# An antibody Fv against a basic, partly hydrophobic face of holo-[acyl-carrier-protein] synthase

This site combines positive charge with nonpolar surface. Arginines and lysines surround aromatic and aliphatic side chains, with a few acids close by, so a binder has to cover the nonpolar patch without stranding charged groups away from water. The target is holo-[acyl-carrier-protein] synthase from an unclassified gammaproteobacterium. All structures and binding effects described here are computed, and none has been measured.

Target sequence: MVIKGVGIDLVENKRIKRLYDTYGLKFASKILGTAELNEFNKSNDKIGYLSKRFASKEALSKAIGIGLYREGLSPKLIEITHNDNGKPYFKENAILKNVMKKYLVNSFSLSISDTSDYSTAVVISE

Starting Fv: VH: EVQLVESGGGLVQPGGSLRLSCAASGFTFSDSWMHWVRQAPGKGLEWVGAINPRYGGTNYADSVKGRFTISADTSKNTAYLQMNSLRAEDTAVYYCARSIYIPAGFSFDYWGQGTLVTVSS VL: DIQMTQSPSSLSASVGDRVTITCRASQVIDDDLAWYQQKPGKAPKLLIYAADTLQSGVPSRFSGSGSGTDFTLTISSLQPEDFATYYCQQIYNELTTFGQGTKVEIK

The predicted pose of the binder on its target:
Amino acid sequence: MVIKGVGIDLVENKRIKRLYDTYGLKFASKILGTAELNEFNKSNDKIGYLSKRFASKEALSKAIGIGLYREGLSPKLIEITHNDNGKPYFKENAILKNVMKKYLVNSFSLSISDTSDYSTAVVISE
Amino acid sequence: EVQLVESGGGLVQPGGSLRLSCAASGFTFSDSWMHWVRQAPGKGLEWVGAINPRYGGTNYADSVKGRFTISADTSKNTAYLQMNSLRAEDTAVYYCARSIYIPAGFSFDYWGQGTLVTVSS
Amino acid sequence: DIQMTQSPSSLSASVGDRVTITCRASQVIDDDLAWYQQKPGKAPKLLIYAADTLQSGVPSRFSGSGSGTDFTLTISSLQPEDFATYYCQQIYNELTTFGQGTKVEIK
Repeated sequence: MVIKGVGIDLVENKRIKRLYDTYGLKFASKILGTAELNEFNKSNDKIGYLSKRFASKEALSKAIGIGLYREGLSPKLIEITHNDNGKPYFKENAILKNVMKKYLVNSFSLSISDTSDYSTAVVISE
Repeated sequence: EVQLVESGGGLVQPGGSLRLSCAASGFTFSDSWMHWVRQAPGKGLEWVGAINPRYGGTNYADSVKGRFTISADTSKNTAYLQMNSLRAEDTAVYYCARSIYIPAGFSFDYWGQGTLVTVSS
Repeated sequence: DIQMTQSPSSLSASVGDRVTITCRASQVIDDDLAWYQQKPGKAPKLLIYAADTLQSGVPSRFSGSGSGTDFTLTISSLQPEDFATYYCQQIYNELTTFGQGTKVEIK
């Protein structure tokens, strides 16, 4: 197992709040896929949800070495879900699998952390 | 009040260089993508490139890639367009514009008034 | 690159007419489309974003519709100040592109 890349992203929550306050669900739907939007609508912390998802998807693009919206890596097409223990992971849909194959990435590891002011994510590609 | 003010346009010979500035005010500069858009005389709009001042990432149209460089100075709330190896077809009014940060940009909601660049012998 | 094709390239109309301008993307762009108005010697002005959402301060006679690849800008009752060139723009990916423009002239 060889680490192919490491991506990290740090997001200021109040910046996400300003965008959400201005554009509402139109903004959220650019970041979130369908399953994530359903969770978001039920969430008590909408800004924290958005901030962590955006940071995670940015970190993923950095761990691959390409920017979001390149090679089909639109944030809404990259969904994050959780296993039974609550650990977050990226759902490997056809789009993500194609990018993984092209860039010789076998797996991702995702870790997310936040405060009231900031959200951060780290992604390791192997 | 959001304002974008371009400067630095002028007459330049082919093969020459020119640097344009876009001074921004009335908003948090790092919350937006800053874009350059040009319009040749009598022609339509052509996107040139963009910078995310917060993270420093840049994107360029193929027509200018390798010749133009976009940068930003967040302490001065200013974006720059460095144009090298200029050609006659680069003659245009150059606008700066902003969009919200997320690439889901809801469009360019504020534009400067433009600065004219003429590339001629 | 995503190509944006506007129709028509120009049109002549009278005050009070209903005007429709179309924009077609070369691939699916969801609702990541904006419409701009530009008068001679002026910077473009945002009219519609997200295909159908009216920018603040834009008169309600302007409306946008469509999703996917086919989009429409409608001016329900043309006013003297609406004679201008109109551009669509896709913002779906990092290499945003504009349509070639539609000039609306006085008949």

Numbering is sequential along each chain. Binder residues are marked heavy or light, and other residues belong to the target. Each variant is compared with the parent, the best design up to that point.

Initially, heavy CDR-H3 lies across target Leu19, Tyr23, Phe27, Ile31, Phe54 and Tyr69. Heavy Asp31 pairs with target Arg15 and Arg18, while light-chain aspartates pair with target Lys26, Lys30 and Lys76.

## The heavy-chain loops and the nonpolar patch

The first variant combines heavy Y101I and F106G with light D30E and N93D, and its predicted binding is far weaker. In the parent, heavy Tyr101 rests on target Arg15 and Phe54, and heavy Phe106 on Tyr23, Lys26, Phe27 and Lys30. Removing both rings plausibly costs much of that packing, but the variant has no reliable pose from which to read new contacts.

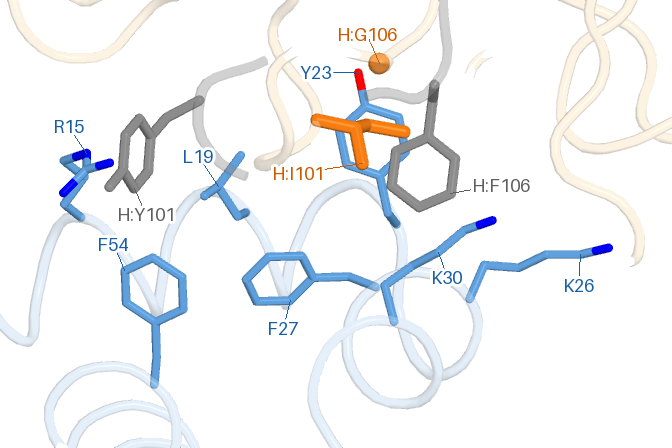
Heavy Y101I and F106G, laid onto the parent's pose near target Arg15, Tyr23, Phe27 and Phe54, with old side chains gray, new ones orange and target residues blue. These views use one predicted model apiece and draw its polar contacts as dashes; the text follows the consensus of the predictions, so the two can differ.

With heavy R54E and I102L, predicted binding is stronger. Heavy Arg54 sits against the like charge of target Arg15, whereas glutamate forms a salt bridge with it. Heavy Leu102 keeps target Phe54 but gives up isoleucine's contacts with Phe27 and Ile31, and heavy Tyr101 gains a hydrogen bond to Arg15. Relief of repulsion is a likely contributor, though neither edit is tested alone. This variant becomes the parent.

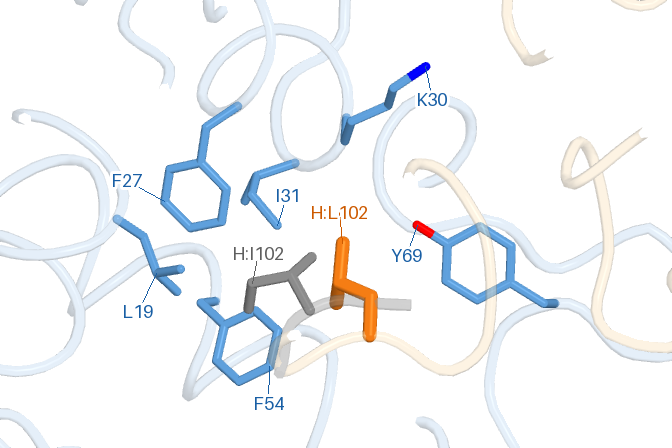
Heavy I102L near target Phe27, Ile31 and Phe54.

Heavy D31K, L102Y and A104G together weaken predicted binding. Heavy Lys31 replaces the salt bridges to target Arg15 and Arg18 with hydrogen bonds to Arg15 and the Leu10 backbone. Heavy Tyr102 leaves target Phe54, heavy Gly104 no longer packs against Tyr69, and the pose shifts. Both charge pairing and nonpolar contact appear to suffer.

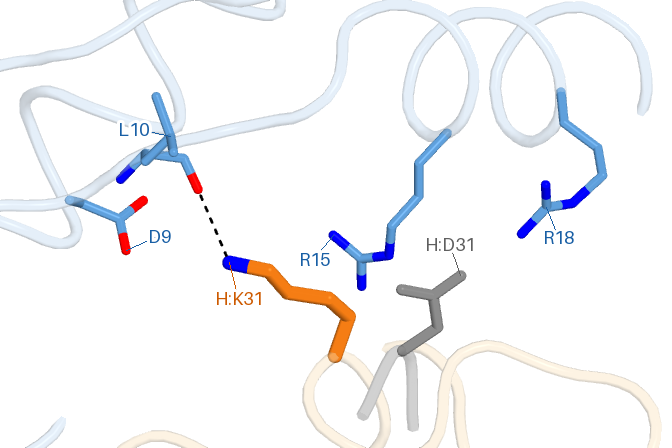
Heavy D31K near target Leu10, Arg15 and Arg18.

Heavy Y101K, A104L and S107G give much stronger predicted binding. Heavy Leu104 retains the packing against target Tyr69 and adds a hydrogen bond through its backbone, while heavy Leu102 now reaches Glu58, Leu68 and Pro75. Heavy Lys101 gives up tyrosine's broad packing and lies near the like charge of Arg15, and heavy Glu54 loses its bridge to that arginine. Heavy position 107 makes no lasting contact either way. A better-seated loop may outweigh the losses, and all three edits are carried forward.

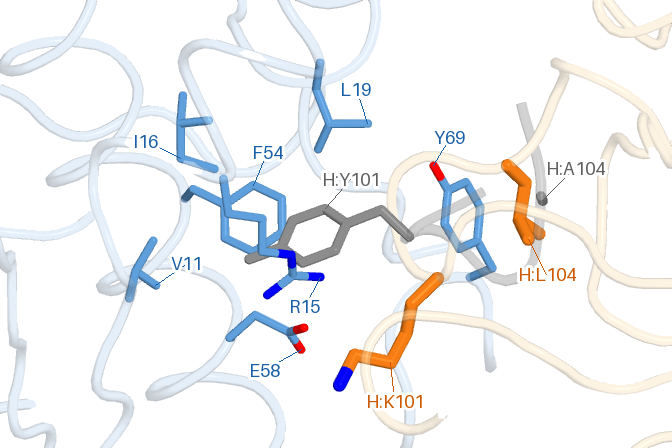
Heavy Y101K and A104L near target Arg15, Phe54, Glu58 and Tyr69.

## Heavy position 31 and the arginine pair

Heavy D31E with L104I leaves predicted binding essentially unchanged. Glutamate preserves the salt bridge to target Arg15, and isoleucine preserves the packing and backbone hydrogen bond at Tyr69. These conservative exchanges seem to be tolerated, and the parent stays.

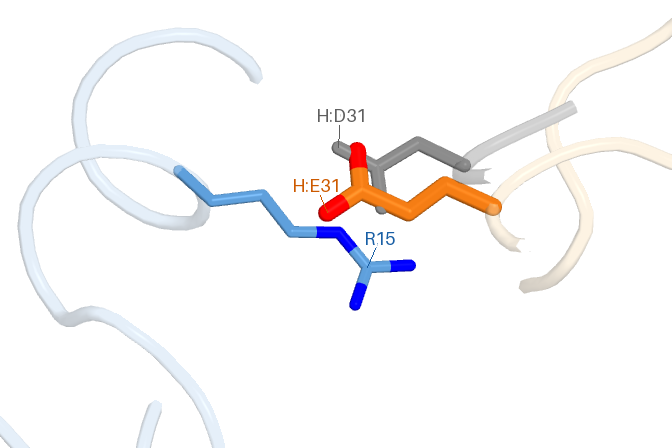
Heavy D31E beside target Arg15.

When heavy D31E is joined by heavy K101Y and F108L, predicted binding is weaker. Heavy Glu31 bridges target Arg15 and Arg18 but approaches the acidic Glu12. Heavy Tyr101 packs against Arg15, Ile16, Leu19 and Phe54, while heavy Leu102 loses Ile31 and Glu58. Heavy position 108 stays clear of the target. The ring may gain its contacts at the expense of its neighbour's fit.

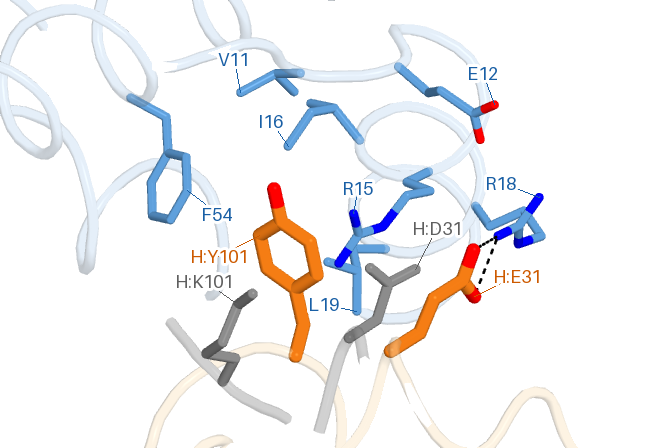
Heavy K101Y and D31E near target Glu12, Arg15, Arg18 and Phe54.

The next variant pairs heavy D31E and Y55V with light I91D and T96W, and predicted binding strengthens. Heavy Glu31 reaches target Arg18 as well as Arg15. Heavy Val55 still packs against Lys62, without tyrosine's hydrogen bond, and neither light position makes steady contact. Because D31E also appears in neutral and weaker variants, it cannot simply take the credit. All four edits enter the parent, in which heavy Glu54 pairs with target Lys62 and heavy Lys101 with Glu58.

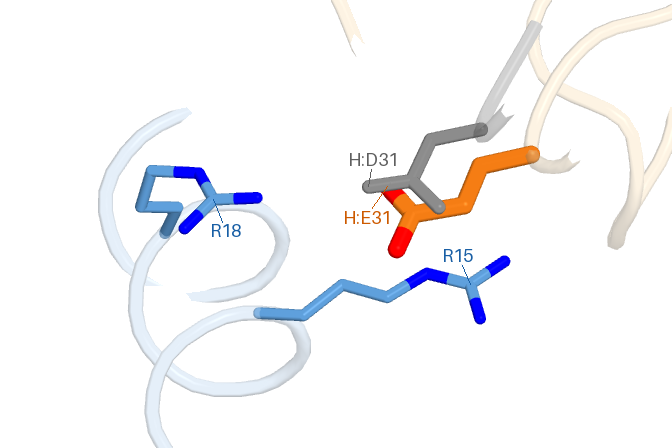
Heavy D31E beside target Arg15 and Arg18.

## The charged rim

For light D30Q and D52S, predicted binding is weaker. The aspartates form salt bridges with target Lys76 and Lys26, respectively, and neither neutral replacement holds a contact. Lost charge pairing is the likely cause.

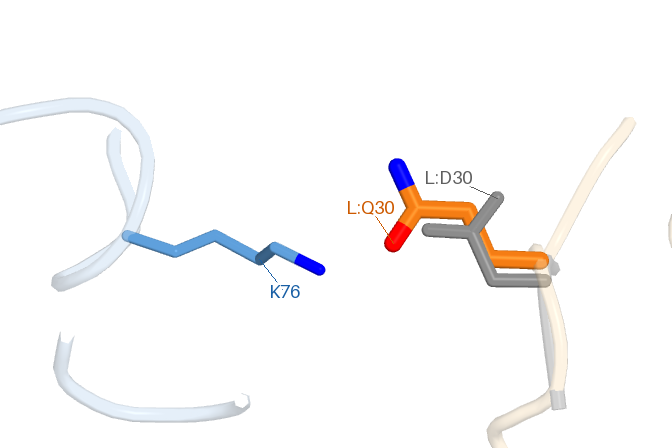
Light D30Q near target Lys76.

Predicted binding becomes far weaker with heavy E31Y, heavy L102K and light D31S. Heavy Tyr31 lies against target Arg15 but cannot form salt bridges, and light Ser31 lets go of Lys26 and Lys30. Heavy Lys102 pairs with target Glu58 but loses leucine's contacts with Ile31, Tyr69 and Pro75. The new ion pair appears to be poor compensation for the lost packing and bridges.

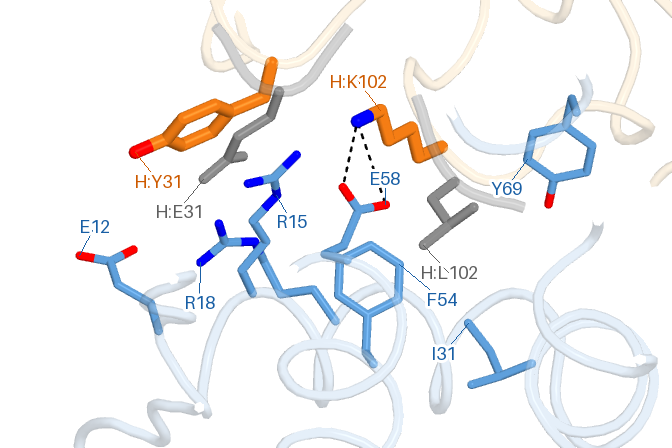
Heavy L102K and E31Y near target Arg15, Arg18, Phe54 and Glu58.

Light D31Q and Y92I make no appreciable difference to predicted binding, and the parent is retained. Light Gln31 loses the bridges to target Lys26 and Lys30, and light Asp30 loses Lys76. Light position 92 only grazes Tyr69 in either form. Some rim bridges thus seem dispensable, perhaps because light Asp32 and Asp52 also serve Lys30 and Lys26.

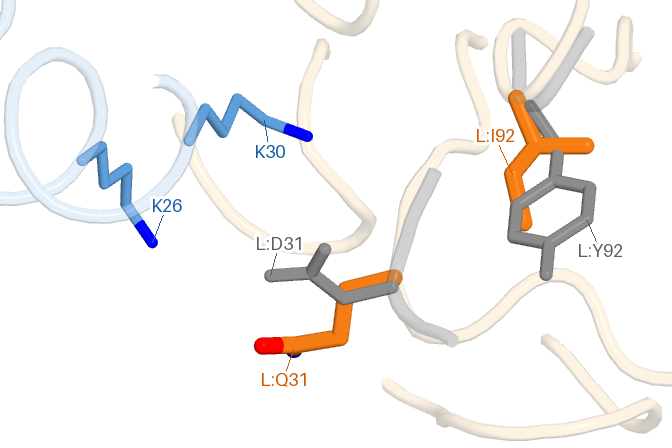
Light D31Q and Y92I near target Lys26 and Lys30.

## CDR-H3 and the neighbouring loops

Heavy E54R, L102I and L104A with light D91I restore four starting residues, and predicted binding is much weaker. Heavy Arg54 loses the bridge to target Lys62. Heavy Ile102 touches only Phe54, where leucine also reaches Ile31, Glu58, Tyr69 and Pro75, and heavy Lys101 parts from Glu58. Heavy Ala104 keeps both interactions with Tyr69, and light position 91 remains out of contact. Isoleucine's branch near the backbone may fit this loop conformation poorly.

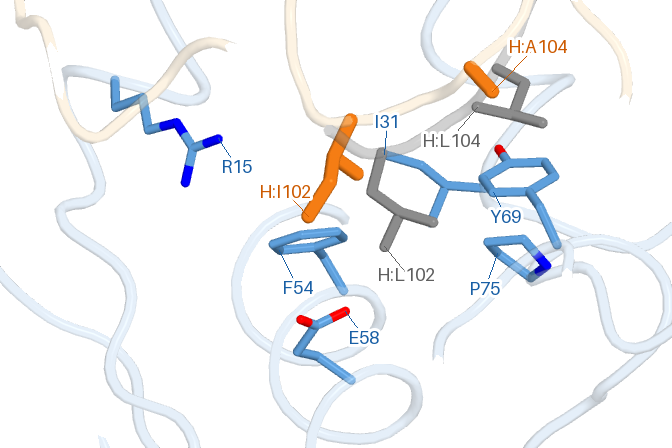
Heavy L102I and L104A near target Ile31, Phe54, Tyr69 and Pro75.

The combination of heavy P103A, heavy F106I and light N93D also greatly weakens predicted binding. Heavy Ala103 loses proline's contact with target Ile31. Heavy Ile106 keeps Tyr23 and Phe27 but no longer covers Lys26 and Lys30, whose aliphatic stems suit a broad ring. Light position 93 remains marginal, and the bridges to target Glu58 and Lys62 disappear, suggesting a wider loss of fit.

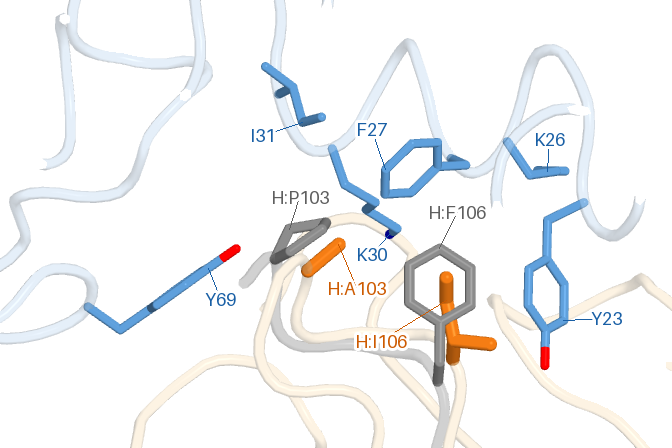
Heavy P103A and F106I near target Tyr23, Lys26, Phe27, Lys30 and Ile31.

A variant carrying heavy L104P with light T53S and L95P has far weaker predicted binding. Heavy Pro104 still packs against target Tyr69, but the backbone hydrogen bond is gone, consistent with proline's lack of an amide hydrogen. Bridges to target Arg15 and Lys62 also vanish. The edited light positions have little or no target contact, although a new proline could alter CDR-L3.

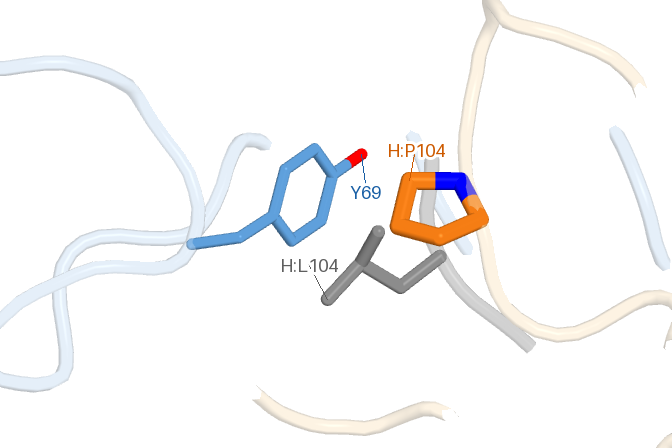
Heavy L104P beside target Tyr69.

With heavy N52D, P53I and F108L, predicted binding is stronger. None of these positions holds a target contact before or after. Heavy Lys101 is no longer close to target Arg15, which may ease repulsion, but the contacts otherwise leave the gain unexplained. This variant becomes the parent.

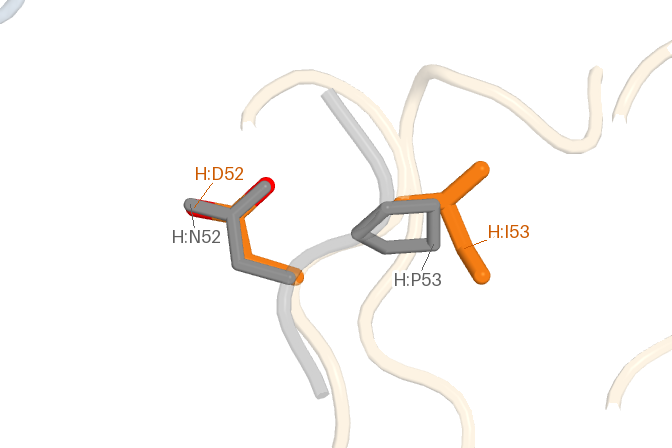
Heavy N52D and P53I, with no target residue near enough to draw.

Heavy I100P and P103Y with light D31Y make predicted binding much weaker. Heavy Pro100 loses isoleucine's contact with target Leu19. Heavy Tyr103 lies on Leu19 instead of proline's partners Phe27, Lys30 and Ile31, and light Tyr31 trades its salt bridges for packing on Lys26 and Lys30 and a hydrogen bond to the Lys26 backbone. The pose shifts, suggesting that the altered loop no longer fits its original seat.

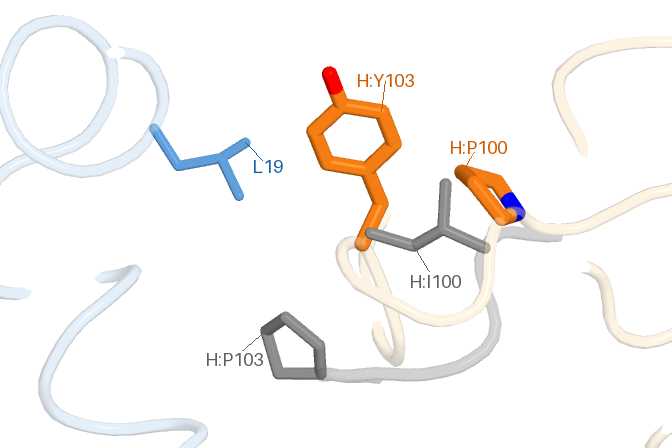
Heavy P103Y and I100P near target Leu19, with the parent laid onto the new pose.

For heavy E31D, K101Y and L102P with light W96T, predicted binding is far weaker. Heavy Asp31 keeps both arginine partners, and light position 96 stays out of contact. Heavy Tyr101 packs on target Phe54 and replaces the Glu58 salt bridge with a hydrogen bond. Heavy Pro102 retains only Phe54, losing Ile31, Glu58, Leu68 and Tyr69, so reduced packing here is again a plausible cause.

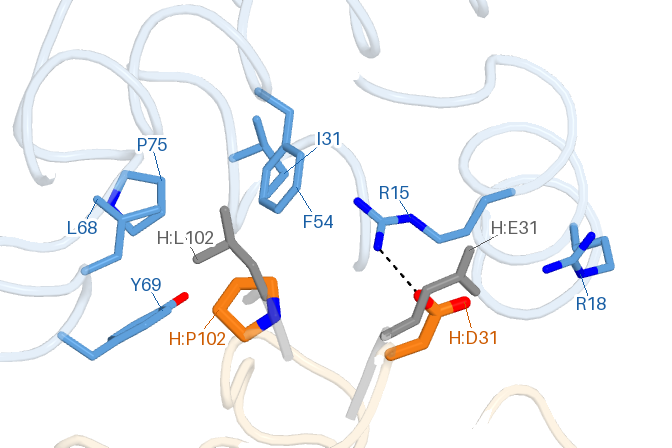
Heavy L102P and E31D near target Arg15, Arg18, Phe54 and Tyr69.

## The whole interface

The best design is the variant that adds heavy N52D, P53I and F108L. It also inherits heavy D31E, R54E, Y55V, Y101K, I102L, A104L and S107G, and light I91D and T96W. Its interface is modelled with confidence, and its predicted binding is far stronger than that of the starting Fv.

Final Fv: VH: EVQLVESGGGLVQPGGSLRLSCAASGFTFSESWMHWVRQAPGKGLEWVGAIDIEVGGTNYADSVKGRFTISADTSKNTAYLQMNSLRAEDTAVYYCARSIKLPLGFGLDYWGQGTLVTVSS VL: DIQMTQSPSSLSASVGDRVTITCRASQVIDDDLAWYQQKPGKAPKLLIYAADTLQSGVPSRFSGSGSGTDFTLTISSLQPEDFATYYCQQDYNELWTFGQGTKVEIK

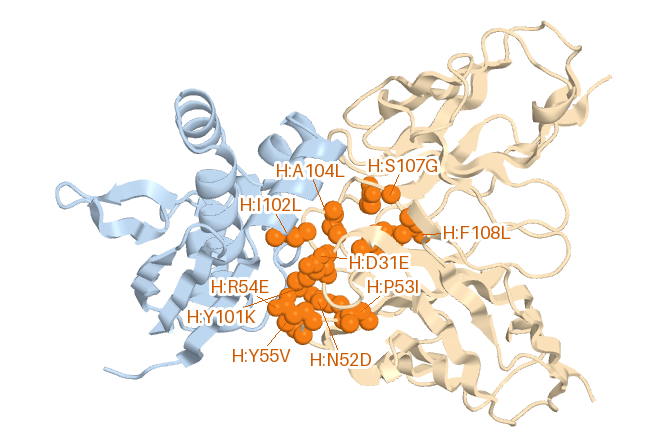
The final complex, with the target pale blue, the binder pale orange and side chains that differ from the start shown as orange spheres.

The predictions favor a nonpolar CDR-H3 centre surrounded by matched charges, although the grouped edits make each residue's role an inference. The centre has leucine at heavy 102 against target Ile31, Phe54, Leu68 and Tyr69, proline at heavy 103 against Phe27 and Ile31, and phenylalanine at heavy 106 across Tyr23, Lys26, Phe27 and Lys30. Heavy Ile100 covers Leu19. Heavy 104 suits leucine or isoleucine, with a backbone able to hydrogen-bond to Tyr69.

Around this centre, the models favor either acid at heavy 31 for target Arg15 and Arg18, glutamate at heavy 54 for Lys62, and lysine at heavy 101 for Glu58. Light-chain acids suit the lysine rim, though light Asp31 appears replaceable by glutamine. The changes to avoid, all found in variants with weaker predicted binding, are positive charge at heavy 31 or 54, replacement of heavy Leu102, Pro103 or Phe106, new prolines in CDR-H3, and neutralizing light Asp30 and Asp52 together.